# A nanobody against a phage N-6-adenine-methyltransferase

Target, a phage N-6-adenine-methyltransferase or one domain of it: MINKALFSSNRKDWETPQELFNSLNSEFHFTLDAAANQYNHKCSKYYTVEDNGLLQDWSNETVFINPPYGNELKAWVRKAYYQNRIHNNLIVMLLPARTDTKWFHTYINNHAEIRFLKGRIKFVGAKYSAPFPSMVIIFHPQFDSIPEVDPDFAPVSESF

Starting nanobody, numbered sequentially along the chain: QVQLQESGGGLVQAGDSLRLSCAASGRILGTGNMGWFRQAPGKEREFVAASGETDYIADSVKGRFTISRNNAKNTVYLQMNSLKPEDTAVYYCVADVWYDDDDGGGIGQENYWGQGTQVTVSS

All structures and changes in binding described here are predictions, not measurements.

## CDR2, CDR3 and their surroundings

What does Tyr56Leu do in the nanobody's CDR2?

Result: The variant ranks worse, and the starting design remains the running best. Tyr56 rests against target Leu6. Leucine keeps a hydrophobic surface but gives up the ring and hydroxyl, either of which may matter. The variant cannot be placed reliably, so its contacts are unknown.

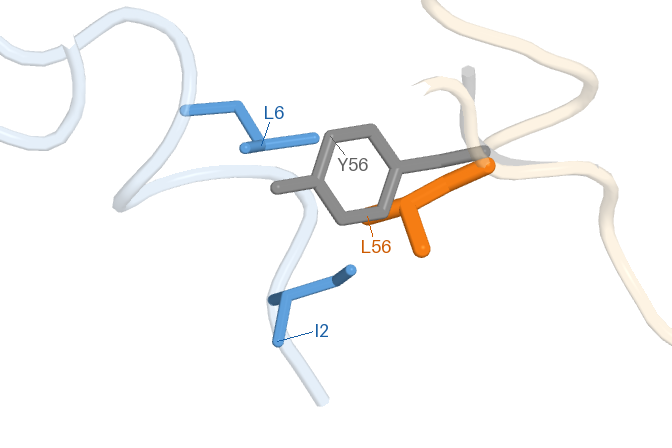
Tyr56Leu laid onto the earlier pose near target Ile2 and Leu6, with the old side chain gray, the new one orange and target residues blue. Each close-up shows one of several predicted models, with close polar atoms joined by dashes; some don't hold up in repeat predictions, and the text doesn't count them.

How does the design fare with Ala50Thr in CDR2 and Ile107Phe in CDR3?

Result: The pair is predicted to weaken binding and is dropped. Ala50 touches target Phe7, while Ile107 lies against target Pro96 and Phe132 and forms a backbone hydrogen bond with target Tyr69. Both replacements are bulkier, so crowding is plausible, but no dependable pose shows it.

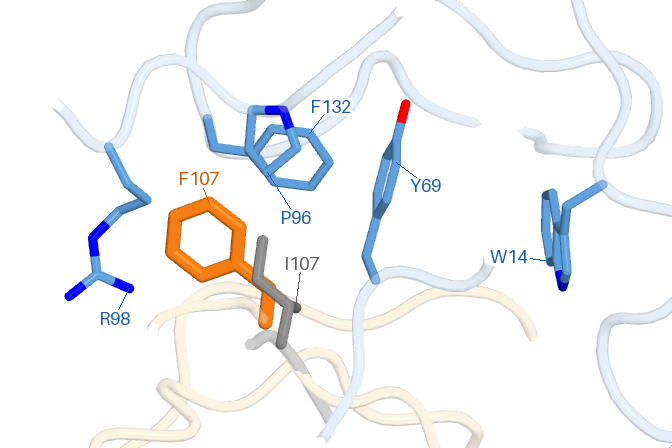
Ile107Phe among target Trp14, Tyr69, Pro96, Arg98 and Phe132.

What happens with Thr31Ile in CDR1 and Glu53Asp in CDR2?

Result: This variant ranks better and becomes the running best. Residue 31 only grazes target Pro131, before and after. Asp53 keeps glutamate's hydrogen bonds to the backbone and side chain of target Ser129, and adds packing against that residue and target Tyr128. The shorter acid may fit more snugly, though either mutation could be responsible. The gain comes despite nanobody Asp100 now lying near the like-charged target Asp100.

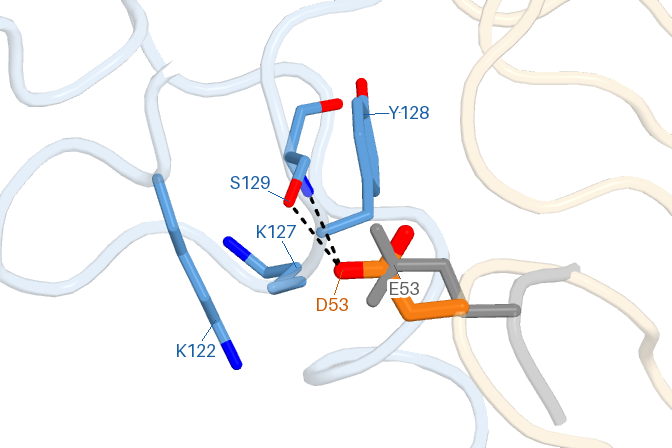
Glu53Asp beside target Lys127, Tyr128 and Ser129.

What is the effect of Asp96Ile in CDR3?

Result: The mutation is predicted to destabilize the complex and is not kept. Asp96 touches target Tyr128 and hydrogen-bonds to it. Isoleucine's side chain cannot make that bond, a possible reason for the loss, although the new pose is too uncertain to check.

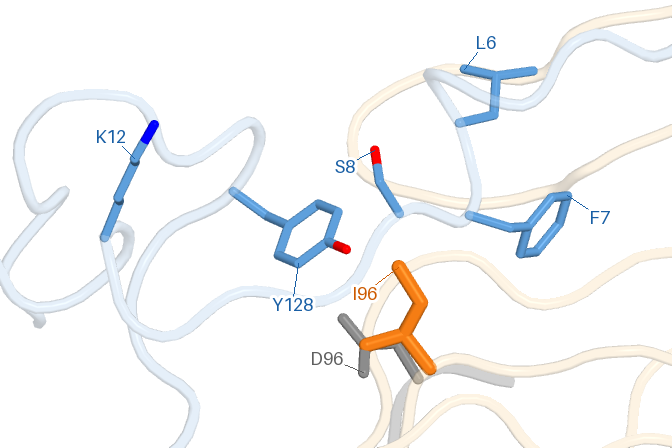
Asp96Ile near target Phe7, Ser8 and Tyr128.

What if Gly108Phe puts an aromatic ring into CDR3?

Result: The modelled interface improves, and Phe108 joins the running best. Glycine has no consistent contact here, whereas the ring lies against target Gly70 and Asn71, probably covering unused surface. The loop adjusts too: Gly104 replaces Gly105 as the backbone partner of target Trp103, and target Arg98 loses its bond to Gly106 but gains packing from nanobody Asp100.

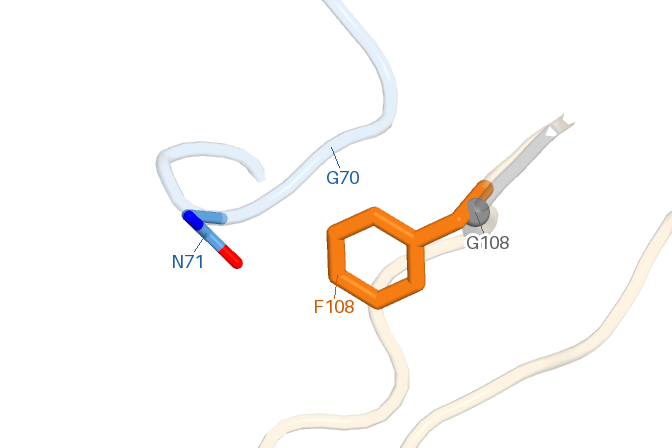
Gly108Phe beside target Gly70 and Asn71.

How does CDR3 respond to Asp96Glu together with Ile107Glu?

Result: The variant ranks far worse and is discarded, with no trustworthy pose to inspect. Glu96 lengthens the acid that bonds to target Tyr128. Glu107 puts a charge where isoleucine meets target Pro96, Arg98 and Phe132. Burying a carboxylate against largely nonpolar groups is usually costly, but the two mutations cannot be judged separately.

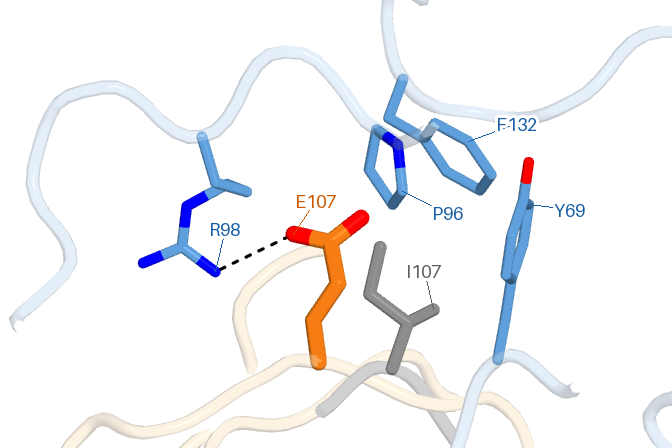
Ile107Glu among target Tyr69, Pro96, Arg98 and Phe132.

## CDR1 and its partner loops

With Phe108 in place, what comes of restoring two starting residues through Ile31Thr and Asp53Glu?

Result: Predicted binding weakens, so Ile31 and Asp53 stay. Residue 31 still brushes target Pro131, and Glu53 makes the same contacts as aspartate with target Tyr128 and Ser129. Gln109 even gains a bond to the backbone of target Ser8, and the two Asp100 residues separate. The contacts do not explain this outcome, though it agrees with the earlier comparison.

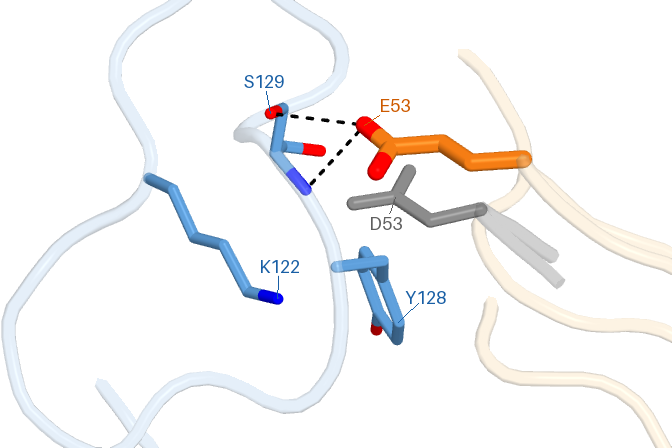
Asp53Glu near target Lys122, Tyr128 and Ser129.

What do Gly30Tyr and Gly35Asn do in CDR1?

Result: Together they are predicted to destabilize the complex greatly, and neither is kept. Gly30 barely reaches target Pro131, and Gly35 barely reaches target Phe7. Glycine can matter for its small size or backbone freedom even with little contact. That may apply here, but the variant settles into no convincing pose.

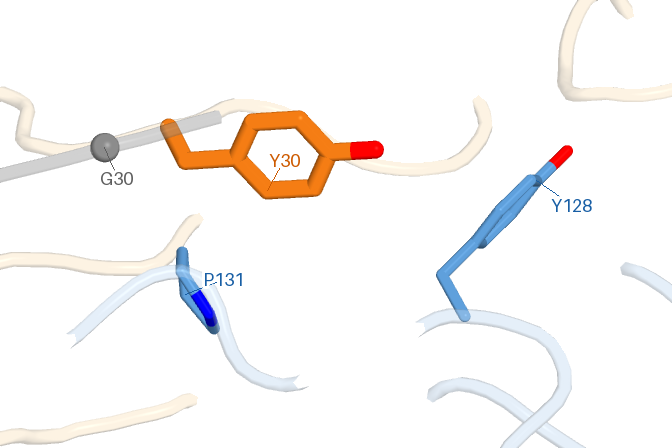
Gly30Tyr near target Tyr128 and Pro131.

And if Gly30Tyr is paired with Ile107Tyr in CDR3?

Result: The modelled interface deteriorates sharply, leaving the running best unchanged. Tyr30 packs against target Tyr128 and Pro131, and Tyr107 retains isoleucine's partners. However, Asp53 loses both bonds to target Ser129, and Asn33 loses contact with target Tyr128. The added bulk may displace these neighbours, a cost that a new bond from Asn111 to the backbone of target Ser8 does not appear to repay.

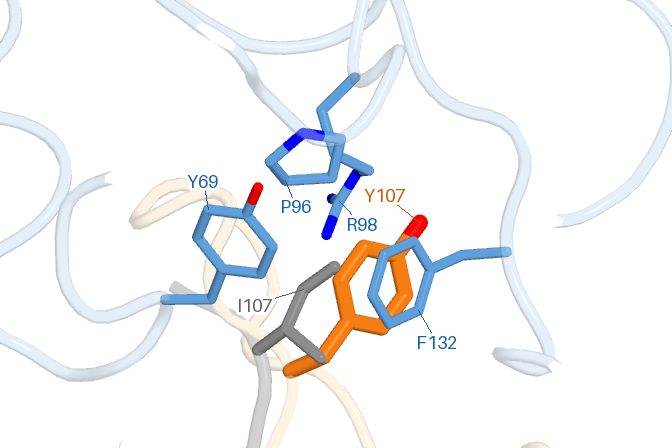
Ile107Tyr among target Tyr69, Pro96, Arg98 and Phe132.

What follows from the adjacent CDR1 mutations Gly32Asn and Asn33Asp?

Result: The pair is predicted to strengthen binding, and both enter the running best. Asn32 packs against target Tyr128, which glycine only skimmed. Residue 33 gives up its bond to the backbone of target Leu6 but still touches target Phe7 and Tyr128. As aspartate, it also hydrogen-bonds to that tyrosine and forms a salt bridge with target Lys127.

The neighbours reorganize. Asp53 trades its bonds to target Ser129 for a salt bridge with target Lys127 and a backbone bond to target Tyr128. Tyr56 also bonds to the lysine, while Asp96 loses its bond to the tyrosine. Surrounding the positive lysine with acids and a hydroxyl plausibly explains the gain, though neither mutation is tested alone.

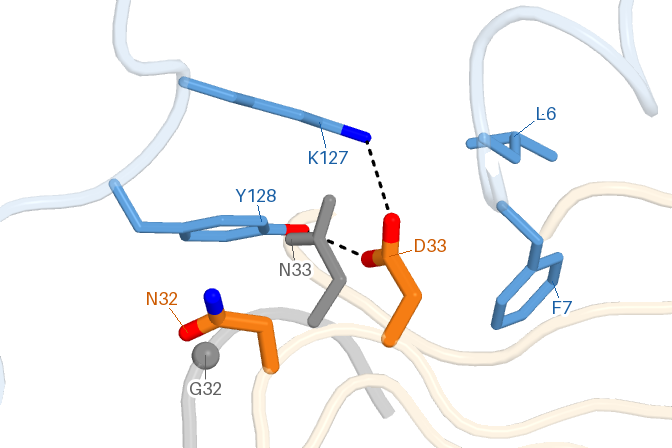
Asn33Asp and Gly32Asn near target Leu6, Phe7, Lys127 and Tyr128.

What does Asp33Gly do on its own?

Result: It ranks far worse, and Asp33 stays. Glycine has no side chain to pair with target Lys127, bond to target Tyr128 or cover target Phe7. The pose is unresolved, but this single mutation suggests that the side chain at 33 is an anchor.

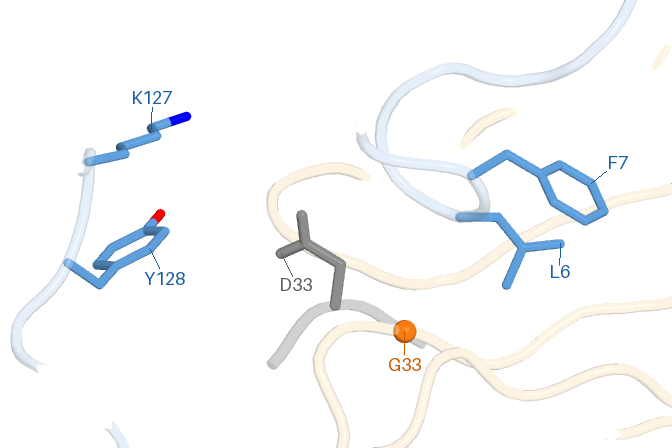
Asp33Gly near target Phe7, Lys127 and Tyr128.

What if Asn32Asp and Asp33Ser shift the negative charge along CDR1 by one residue?

Result: The shift is predicted to weaken binding and is not adopted. Asp32 still touches target Tyr128 but makes no salt bridge, and Ser33 keeps only the contact with target Phe7. Farther away, framework Phe47 leaves target Leu6 and Ile107 leaves target Arg98. The charge apparently needs to be at 33 to reach target Lys127.

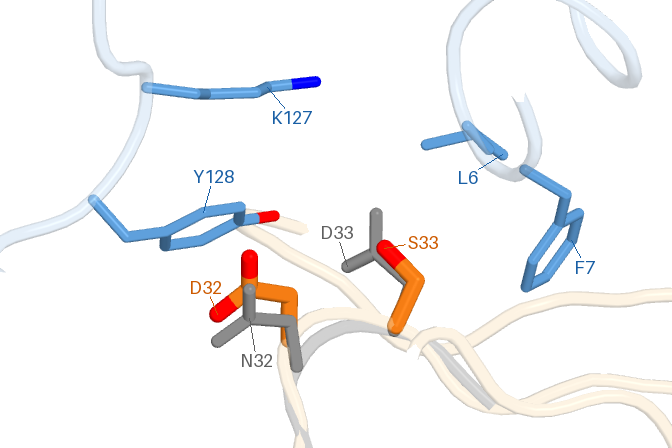
Asp33Ser and Asn32Asp near target Phe7, Lys127 and Tyr128.

## The glycine-rich stretch of CDR3 and other loop sites

How does Gly106Asp in CDR3 fare?

Result: The modelled interface deteriorates, so glycine is retained. Gly106 lightly touches target Tyr69, Gly70, Leu73 and Arg98. Aspartate packs against target Gly70 and Asn71 without forming a salt bridge, while nanobody Asp100 and Ile107 both lose their packing on target Arg98. The side chain may nudge the loop away from that arginine.

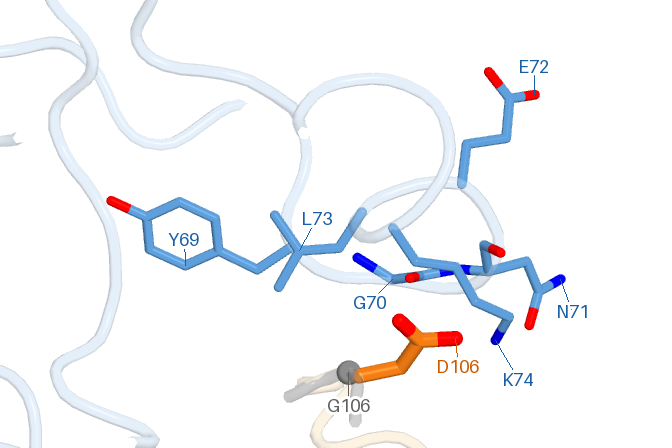
Gly106Asp beside the target stretch from Tyr69 to Lys74.

What about Ala50Pro in CDR2 with Phe108Tyr in CDR3?

Result: This variant ranks far worse and is set aside. Tyr108 meets target Gly70 and Asn71 just as phenylalanine does. Pro50, however, loses alanine's contact with target Phe7 and only grazes target Leu6. Asp33 also parts from target Tyr128, and Phe47 from target Leu6. Proline restricts the backbone and lacks an amide hydrogen, making it the likelier cause, though this is not isolated.

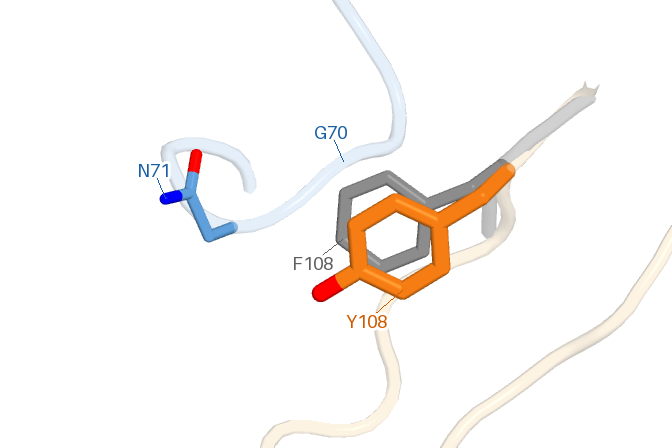
Phe108Tyr beside target Gly70 and Asn71.

What happens when Gly35Val in CDR1 accompanies Trp98Val in CDR3?

Result: The complex is predicted to be less stable, and both are dropped. Trp98 spans target Trp14, Pro131 and Phe132, but the smaller valine misses the phenylalanine. Val35 gains packing on target Leu6, while Phe47 moves from target Asn3 and Leu6 to target Ile2, and Asp33 leaves target Phe7. Lost aromatic coverage and crowding at 35 could both contribute.

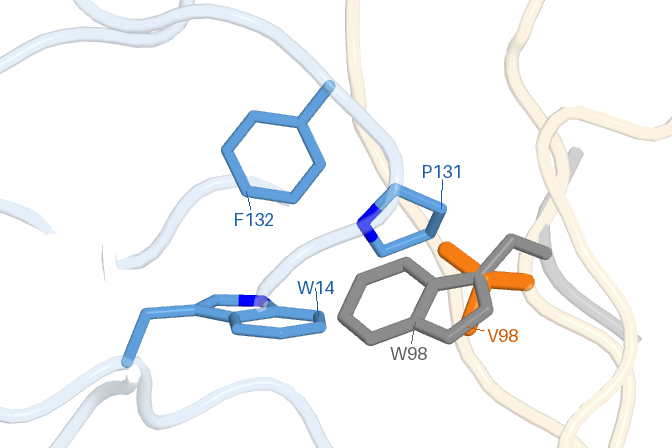
Trp98Val among target Trp14, Pro131 and Phe132.

What is the outcome of Leu29Ala in CDR1 with Gly104Val in CDR3?

Result: Predicted binding weakens greatly, and the running best stands. Leu29 only brushes target Pro131, while the backbone of Gly104 bonds to target Trp103. Branched valine could strain the loop, or losing leucine could loosen CDR1. Without a credible pose, the cause stays open.

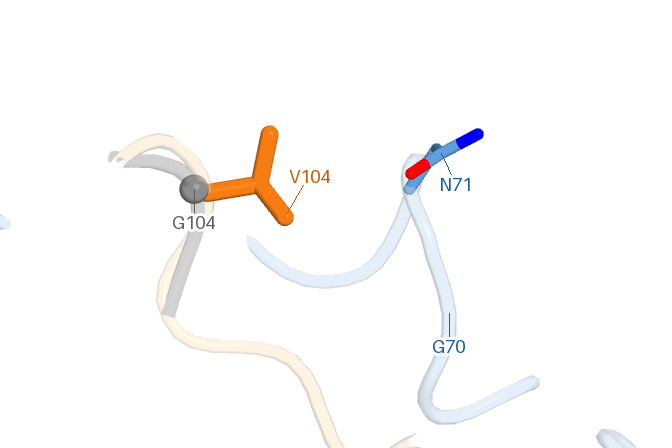
Gly104Val near target Gly70 and Asn71.

What does Gly104Ser do by itself at that CDR3 position?

Result: The mutation is predicted to stabilize the complex and is carried into the running best. Serine only lightly touches target Asn71, Lys74 and Trp103, and residue 104 loses its backbone bond. Yet Gly105 now bonds to target Trp103, Gly106 bonds to target Arg98, and Asp102 forms a salt bridge with that arginine. The benefit seems indirect, with a small side chain favoring a better loop shape.

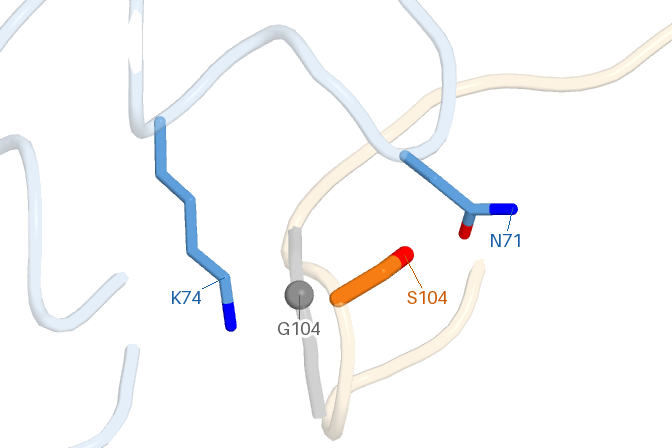
Gly104Ser near target Asn71 and Lys74.

How do Arg27Tyr in CDR1 and Gly105Tyr in CDR3 affect the design?

Result: The variant ranks far worse, and neither mutation is kept. Tyr27 removes a positive charge near target Arg98 but makes no lasting contact. Tyr105 packs against target Thr101 in place of glycine's backbone bonds to target Arg98 and Trp103. Although Ser104 gains a bond to target Asn71, Asp102 and Gly106 also lose their links to the arginine. Disruption of this network probably outweighs the relief from like charges.

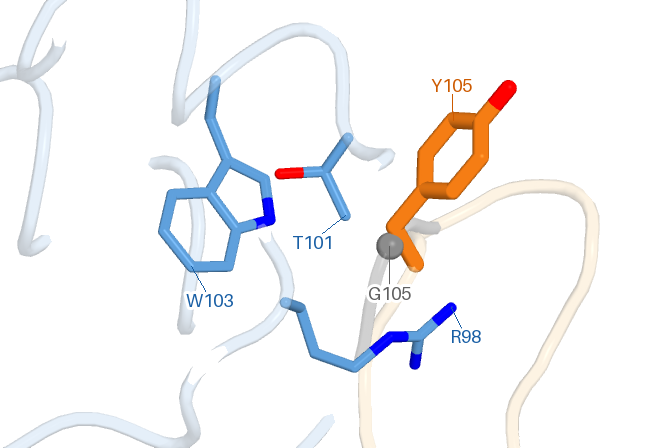
Gly105Tyr near target Arg98, Thr101 and Trp103.

## What this target wants from a binder

The best design overall carries Thr31Ile, Gly32Asn, Asn33Asp, Glu53Asp, Gly104Ser and Gly108Phe. It ranks far better than the start, and its predicted interface is moderately confident.

Its sequence: QVQLQESGGGLVQAGDSLRLSCAASGRILGINDMGWFRQAPGKEREFVAASGDTDYIADSVKGRFTISRNNAKNTVYLQMNSLKPEDTAVYYCVADVWYDDDDSGGIFQENYWGQGTQVTVSS

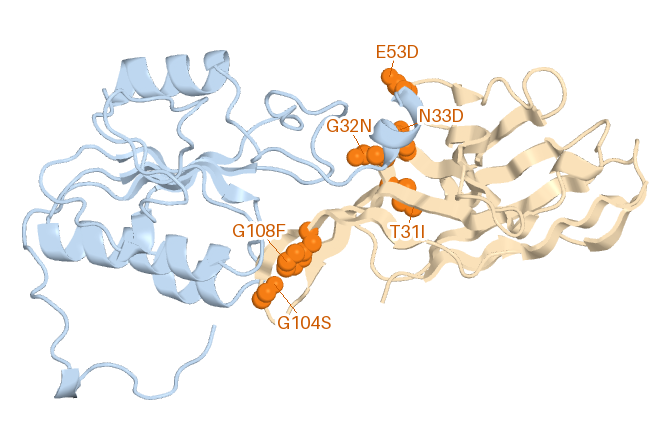
The whole final complex, with the target pale blue, the binder pale orange and side chains that differ from the start as orange spheres.

The predictions favor a polar cluster around target Lys127 and Tyr128, built from nanobody Asp33, Asp53 and Tyr56, with Asn32 alongside. They also favor nonpolar coverage of three patches. Phe37, Phe47, Ala50, Tyr56 and Val94 cover target Leu6 and Phe7. Trp98 and Ile107 meet the surface around target Phe132, and Phe108 lies over target Gly70 and Asn71.

Around target Arg98 and Trp103, the predictions prefer acids at nanobody positions 100 and 102, a small serine at 104, and glycines at 105 and 106, whose backbones do the bonding.

Single mutations argue against removing the side chain at 33, placing leucine at 56 or isoleucine at 96, and adding an acid at 106. Paired mutations give less certain warnings against bulk at 30, 35 and 105, shrinking Trp98, and replacing Ala50 or Ile107. In these models, a new contact tends to help when it complements the existing network, and seldom when it displaces it.